The target was an MGH1-like glycoside hydrolase domain-containing protein from Parabacteroides distasonis, possibly just one domain of it. Its site was a largely hydrophobic stretch of helices bordered by loops.

Target sequence: MAACEQNTFDSNYGLFTGPSVFNDGIASYEKPIYNPQIKDSYVLAHPESKNIMCLSTNCLYFQAYKTLALMAKACGDKCSVNGYEHKAKALKTNIRRNLCDPQANKLYYLMDEYGTLHKYQEGLGHAFAILFSVVNKKEARSIIKKVYIGKYGLPSIYPAFKRFKEHPGRHNQIL

Starting minibinder, 78 residues in four helices: MRRFLRRLLRSVERHNPGDDEATAALRAALASEDLARGETSSESVERILSAVEAAMRYLPEEERESIRSLMERFRRAH

Modelled complex:
Amino acid sequence: MAACEQNTFDSNYGLFTGPSVFNDGIASYEKPIYNPQIKDSYVLAHPESKNIMCLSTNCLYFQAYKTLALMAKACGDKCSVNGYEHKAKALKTNIRRNLCDPQANKLYYLMDEYGTLHKYQEGLGHAFAILFSVVNKKEARSIIKKVYIGKYGLPSIYPAFKRFKEHPGRHNQIL
Amino acid sequence: MRRFLRRLLRSVERHNPGDDEATAALRAALASEDLARGETSSESVERILSAVEAAMRYLPEEERESIRSLMERFRRAH
Repeated sequence: MAACEQNTFDSNYGLFTGPSVFNDGIASYEKPIYNPQIKDSYVLAHPESKNIMCLSTNCLYFQAYKTLALMAKACGDKCSVNGYEHKAKALKTNIRRNLCDPQANKLYYLMDEYGTLHKYQEGLGHAFAILFSVVNKKEARSIIKKVYIGKYGLPSIYPAFKRFKEHPGRHNQIL
Repeated sequence: MRRFLRRLLRSVERHNPGDDEATAALRAALASEDLARGETSSESVERILSAVEAAMRYLPEEERESIRSLMERFRRAH
């Protein structure tokens, strides 16, 4: 059966909803309690995961719009350049407004459907924010100094969710 | 940035074998970096188009037809 993993847009925050790009390694967020009786994918088993607004996912959409603007520019299509640049700029502003703390030099995993920030380090989200220039180079250097890197590498999520100890599995993998 | 992204891709492949979604996203990011730098060789153009097509599954359904149209124009121009 086709998955219900289609992302949607939340007009209140100006962010796309949907799980992390690396959700199989993270398994959503701390709030959902793992239920081993559910045999569907974690997203289908936890429909609240569709309503979260994740750093990695929104950074990827930002990069996609920037790329489309560059492709439109290569085609001489100024209308499409303006459209995609507008979408990219608006999304970058909303990522920075809602998922970044410039005072702390930190980037945060997600905002949930209630508007609550979940202040975890999402590994791919940090990588994408830096690589796609959601943060500038000065900010990136400051953020990198504060990023936790464990003995075995950059974790997919940090700190680990408490429920990982109670229900071990493939969660909180190393990136 | 390209070197860091390649290191991250190798790490994901090493530690998370079979995670096609994360790997596809990272490969698309590499191809998009090439486009941002103005790469126009035929090989680069095909890599960029392939990466954008793969990434479309992360974008809203209503935008995909316009994106395909743009990709066709980009291919014809290069």

The structures were predicted and every binding outcome was calculated from them, so nothing here was measured. Each trial made one swap in the baseline, the best design up to that point.

## Trial 1: V12M

V12M was evaluated for its effect on binding, and the prediction was neutral. In the binder's first helix, Val12 had no consistent partner, while the longer methionine reached the target's Phe22 and Leu124. The extra contact brought no clear benefit, so valine stayed.

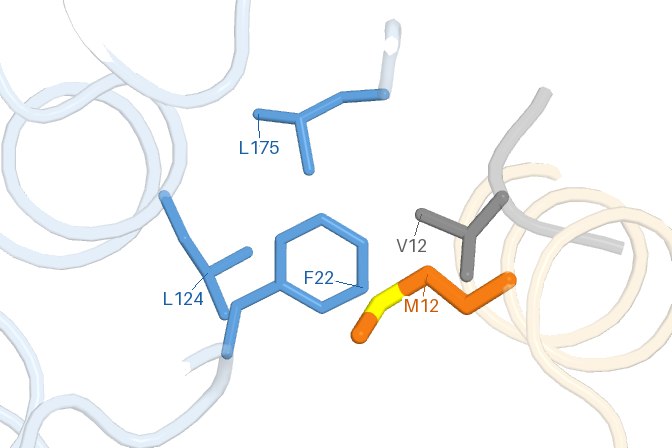
V12M near Phe22, Leu124 and Leu175, with the old side chain gray, the new one orange and target residues blue. Here and below, any dashes link polar atoms that lie close in one sampled model; the discussion ignores those that don't recur across predictions.

## Trial 2: L59F

The binder was altered by L59F, and its predicted grip tightened. Leu59, in the loop before helix 4, had rested against the target's Tyr61 and Ala64. Phenylalanine kept those and added Tyr65 and Leu68, so the broader ring probably filled this aromatic and aliphatic patch better. The swap entered the baseline.

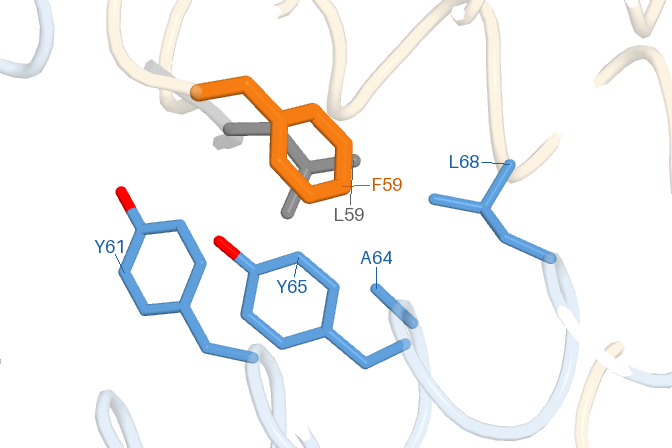
L59F with the target's Tyr61, Ala64, Tyr65 and Leu68.

## Trial 3: S32W

Following S32W, the binder was expected to bind more tightly. Ser32 in helix 2 had hydrogen-bonded to the target's Thr67. Tryptophan gave up that bond but lay across Leu60, Gln63, Ala64 and Thr67, suggesting that covering this surface was worth more. Contacts changed elsewhere too, with the binder's Ala55 meeting the target's Tyr61. The swap was carried forward.

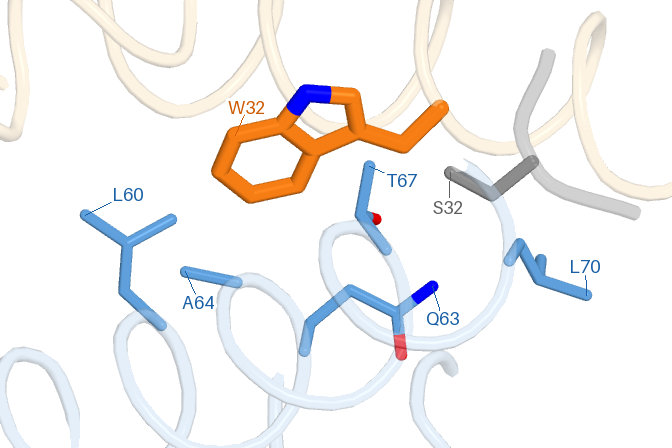
S32W with the target's Leu60, Gln63, Ala64 and Thr67.

## Trial 4: D19N

By the model's reckoning, D19N made a stronger binder. Asp19, in the loop after helix 1, had no stable contact, whereas asparagine hydrogen-bonded to the backbone of the target's Phe22. An amide can donate a hydrogen bond where a carboxylate cannot. Losing the charge may also have helped, since the target's Asp24 lay nearby in the starting design. This became the baseline.

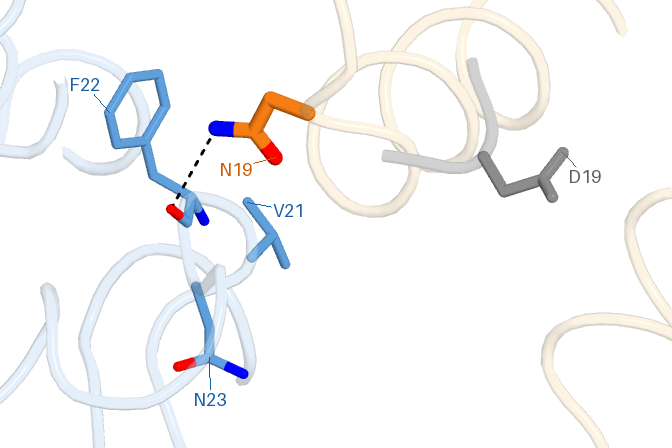
D19N near the target's Val21, Phe22 and Asn23, with the old binder overlaid on the new pose.

## Trial 5: A55M

The modelled complex with A55M was about as tight as the baseline's. Ala55 in helix 3 had touched the target's Tyr61 and made a backbone hydrogen bond with it. Methionine added contact with Leu60 but lost that bond, perhaps an even trade. Alanine was kept.

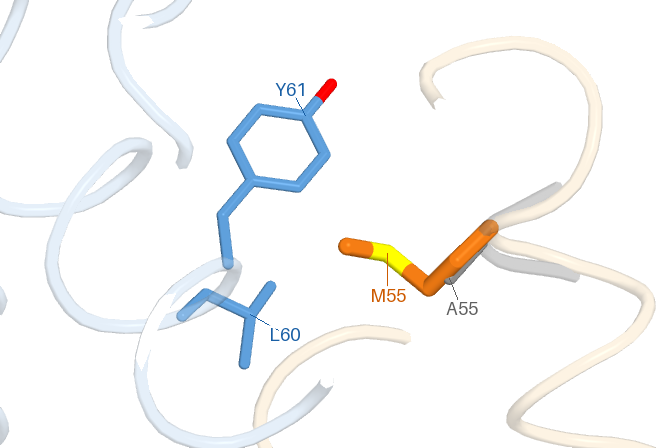
A55M beside the target's Leu60 and Tyr61.

## Trial 6: L5K

Computationally, the binder carrying L5K bound far less favorably. Leu5 in helix 1 had leaned on the target's Leu131. Lysine still touched it and hydrogen-bonded to its backbone, but the pose shifted, and the binder's Met1 and Phe4 came away from Leu131. A charge probably suited this greasy cluster poorly, and the swap was dropped.

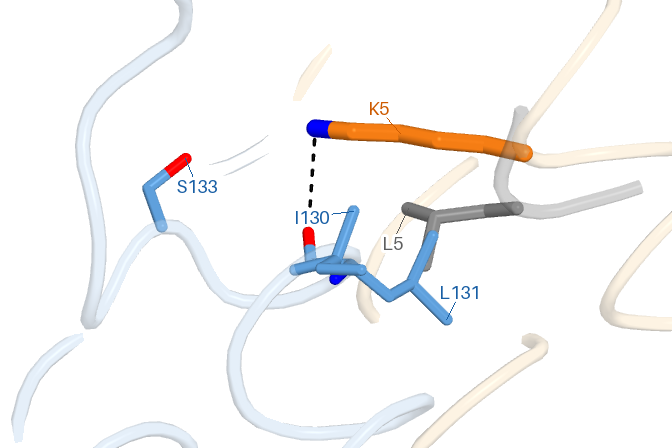
L5K near the target's Ile130, Leu131 and Ser133, with the old binder overlaid on the new pose.

## Trial 7: F74L

Tested for its effect on predicted binding, F74L came out unfavorable. Phe74 in helix 4 had covered the target's Met71, Ala74 and Cys75. The smaller leucine missed Ala74, and some contacts elsewhere also lapsed. The patch apparently needed the ring's breadth, so phenylalanine stayed.

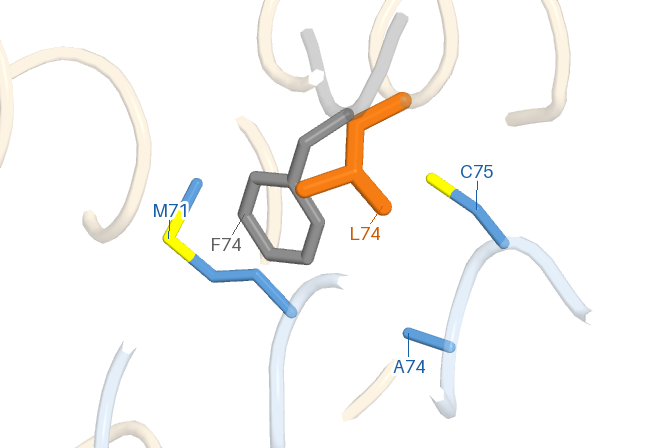
F74L against the target's Met71, Ala74 and Cys75.

## Trial 8: H15R

H15R left the binder's modelled grip much as it was. His15 in helix 1 had sat against the target's Ile174. Arginine preserved that contact and added hydrogen bonds to the backbone of Tyr152 and Leu175. Their value may have been offset by the cost of ordering a long side chain. The baseline was unchanged.

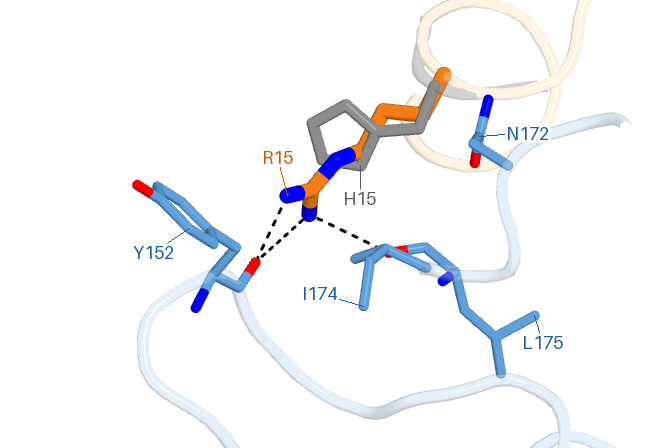
H15R with the target's Tyr152, Ile174 and Leu175.

## Trial 9: L26R

Following L26R, the binder was predicted to bind far less tightly. Leu26 in helix 2 had nestled against the target's Leu124 and Phe128. Arginine found no lasting partner, and helix 1 contacts rearranged, with Met1 and Phe4 leaving the target's Leu131. The likely cause was a charge on a nonpolar surface. The swap was discarded.

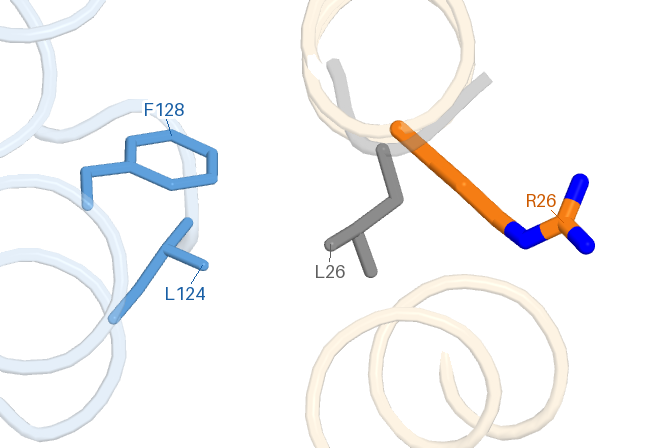
L26R near the target's Leu124 and Phe128.

## Trial 10: L8I

The model rated the L8I variant about as good a binder as the baseline. Leu8 in helix 1 had pressed against the target's Leu124, whereas isoleucine only grazed Leu124 and Ala127. A snug fit seemed unnecessary here, at least with another hydrophobic residue. Leucine remained.

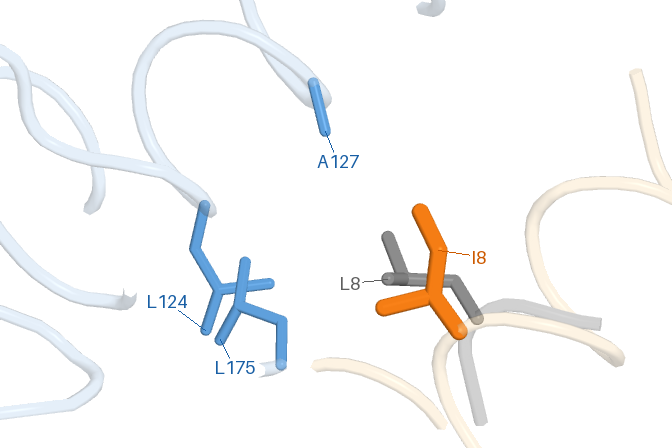
L8I near the target's Leu124, Ala127 and Leu175.

## Trial 11: L5I

With L5I, the complex was predicted to be looser. Both side chains touched the target's Leu131, but the binder's Met1 lost Phe132, and its Ala22 and Ala25 lost contacts with Val21. Isoleucine branches close to the backbone and may have seated helix 1 differently. With lysine also faring worse, shape seemed to matter alongside hydrophobicity. Leu5 was retained.

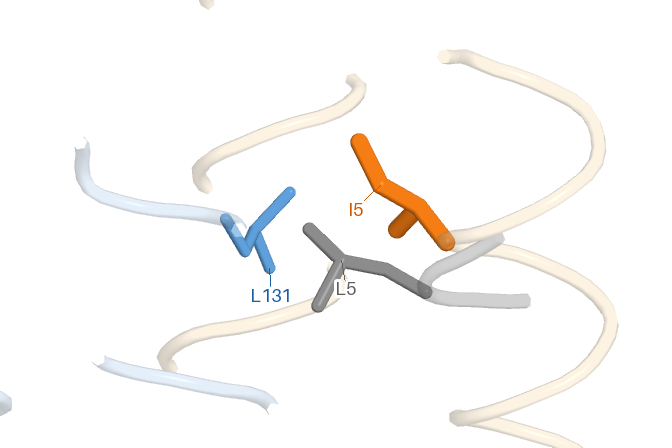
L5I beside the target's Leu131.

## Trial 12: E63R

In the calculations, the E63R binder bound comparably to the baseline. Glu63 in helix 4 had hydrogen-bonded to the target's Tyr65 and formed a salt bridge with Lys87. Arginine lost both and put its positive charge beside that lysine. That this cost so little suggested these polar links contributed only modestly. Glutamate stayed.

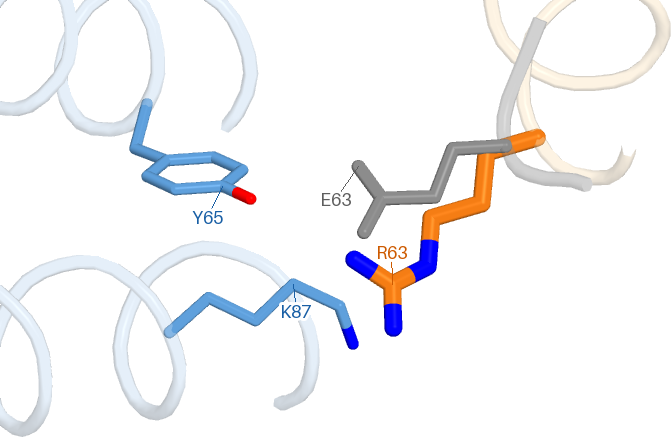
E63R with the target's Tyr65 and Lys87.

## Trial 13: G18F

G18F was assessed next, and its predicted effect on binding was neutral. Gly18, in the loop after helix 1, had just brushed the target's Arg170. Phenylalanine made no persistent contact, so its bulk apparently had nothing to cover. It was not adopted.

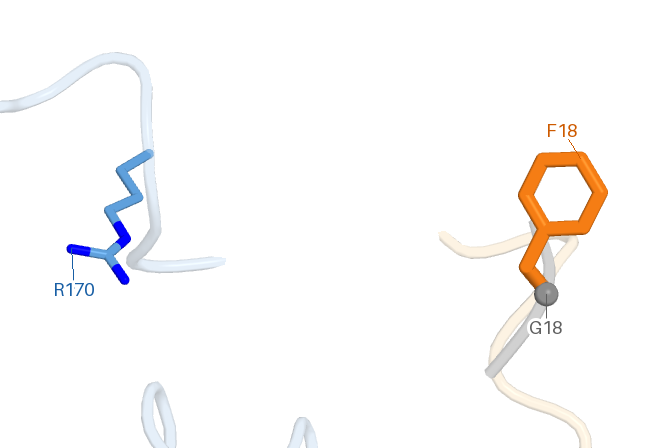
G18F near the target's Arg170.

## Trial 14: H15M

The binder was changed by H15M, and its computed grip loosened sharply. Where His15 had touched the target's Ile174, methionine met Gln173 instead. The binder's Ser11 and Asn16 also lost hydrogen bonds to the backbone of Leu175 and Ile174. Since arginine had kept the Ile174 contact and been tolerated, a polar residue holding that spot may have steadied this network. Histidine was kept.

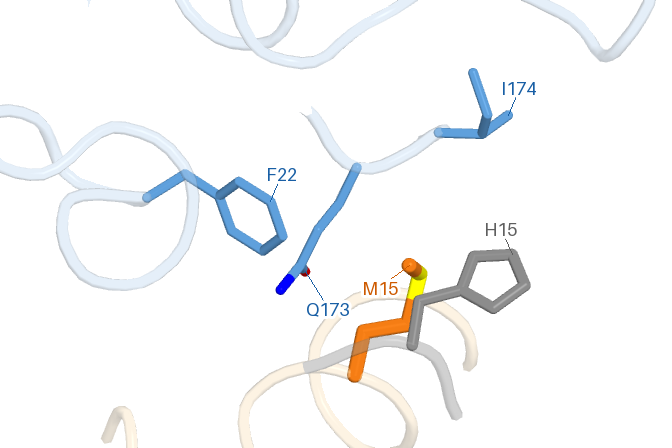
H15M near the target's Phe22, Gln173 and Ile174, with the old binder overlaid on the new pose.

## Trial 15: H78F

After H78F, the binder was expected to bind much less tightly. The C-terminal His78 had only skimmed the target's Ala74, and phenylalanine made fuller contact. That local change did not explain the result, though the binder's distant Asn19 and Ala22 lost hydrogen bonds to the target's Phe22 and Val21. The swap was set aside.

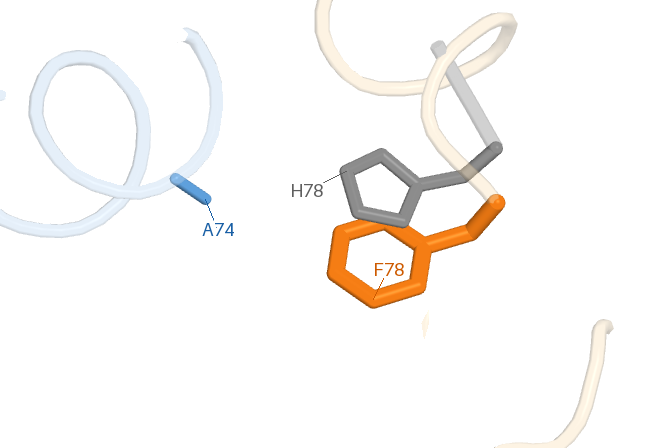
H78F beside the target's Ala74.

## Trial 16: L26V

As the model saw it, L26V bound about as well as the baseline. The shorter valine lost leucine's contact with the target's Leu124 but still met Phe128. Set against arginine, this suggested that nonpolar contact mattered more here than full reach. Leu26 stayed.

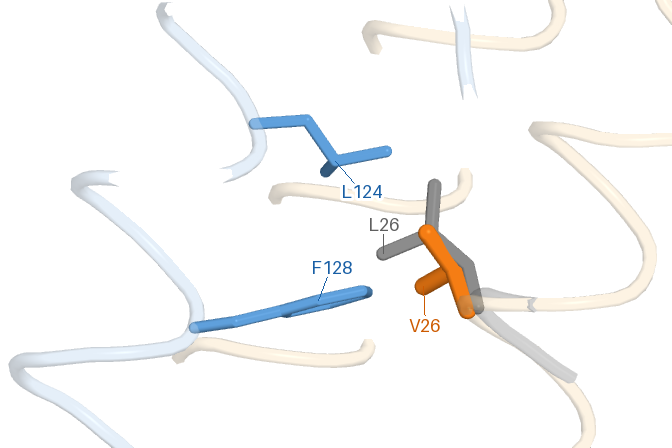
L26V with the target's Leu124 and Phe128.

## Trial 17: I48D

The modelled complex bearing I48D was looser than the baseline's. Ile48 in helix 3 had lightly touched the target's Thr67 and Met71, while aspartate had no regular contact. The binder's Trp32 shifted from the target's Leu60 toward Leu68, and its Leu35 lost Leu70. Isoleucine may have been supporting helix 2 in a way a small charged residue could not, and it was retained.

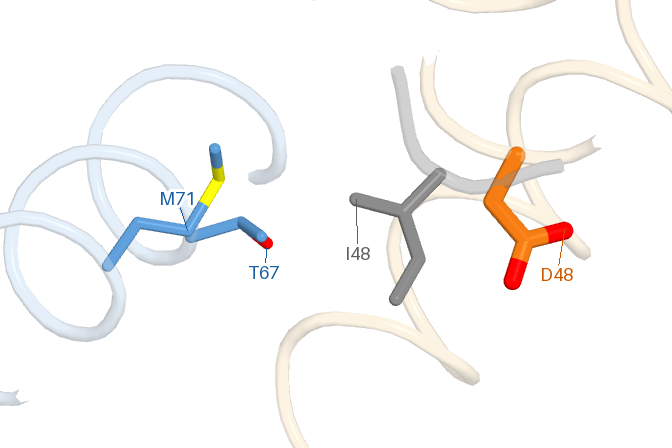
I48D near the target's Thr67 and Met71.

## The final design

The best design carried L59F+S32W+D19N. It was predicted to bind far better than the starting design, with a confidently modelled interface.

Final sequence: MRRFLRRLLRSVERHNPGNDEATAALRAALAWEDLARGETSSESVERILSAVEAAMRYFPEEERESIRSLMERFRRAH

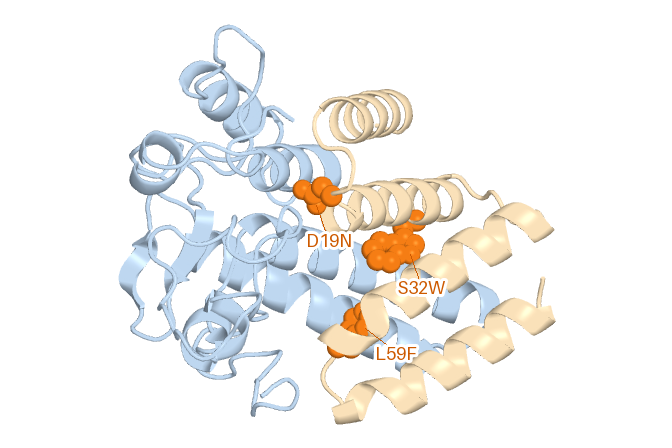
The final complex, target pale blue and binder pale orange, with side chains changed from the start as orange spheres.

The predictions favored broad aromatic side chains against the target's helical face: Trp32 over Leu60 and Thr67, Phe59 against Tyr61 through Leu68, and Phe74 across Met71, Ala74 and Cys75. On the neighboring hydrophobic patch, they favored leucine at binder position 5, against the target's Leu131, and a nonpolar residue at 26, against Phe128, where valine also served.

Along the target's loops, the models preferred polar groups: Asn19 bonding to the backbone of Phe22, and histidine or arginine at 15 beside Ile174. Extra bulk at binder positions 12, 18 and 55 bought nothing, and the salt bridge from Glu63 appeared dispensable. The changes to avoid, by these predictions, were a positive charge at 5 or 26, aspartate at 48, isoleucine at 5, methionine at 15, leucine at 74 and phenylalanine at the C-terminus.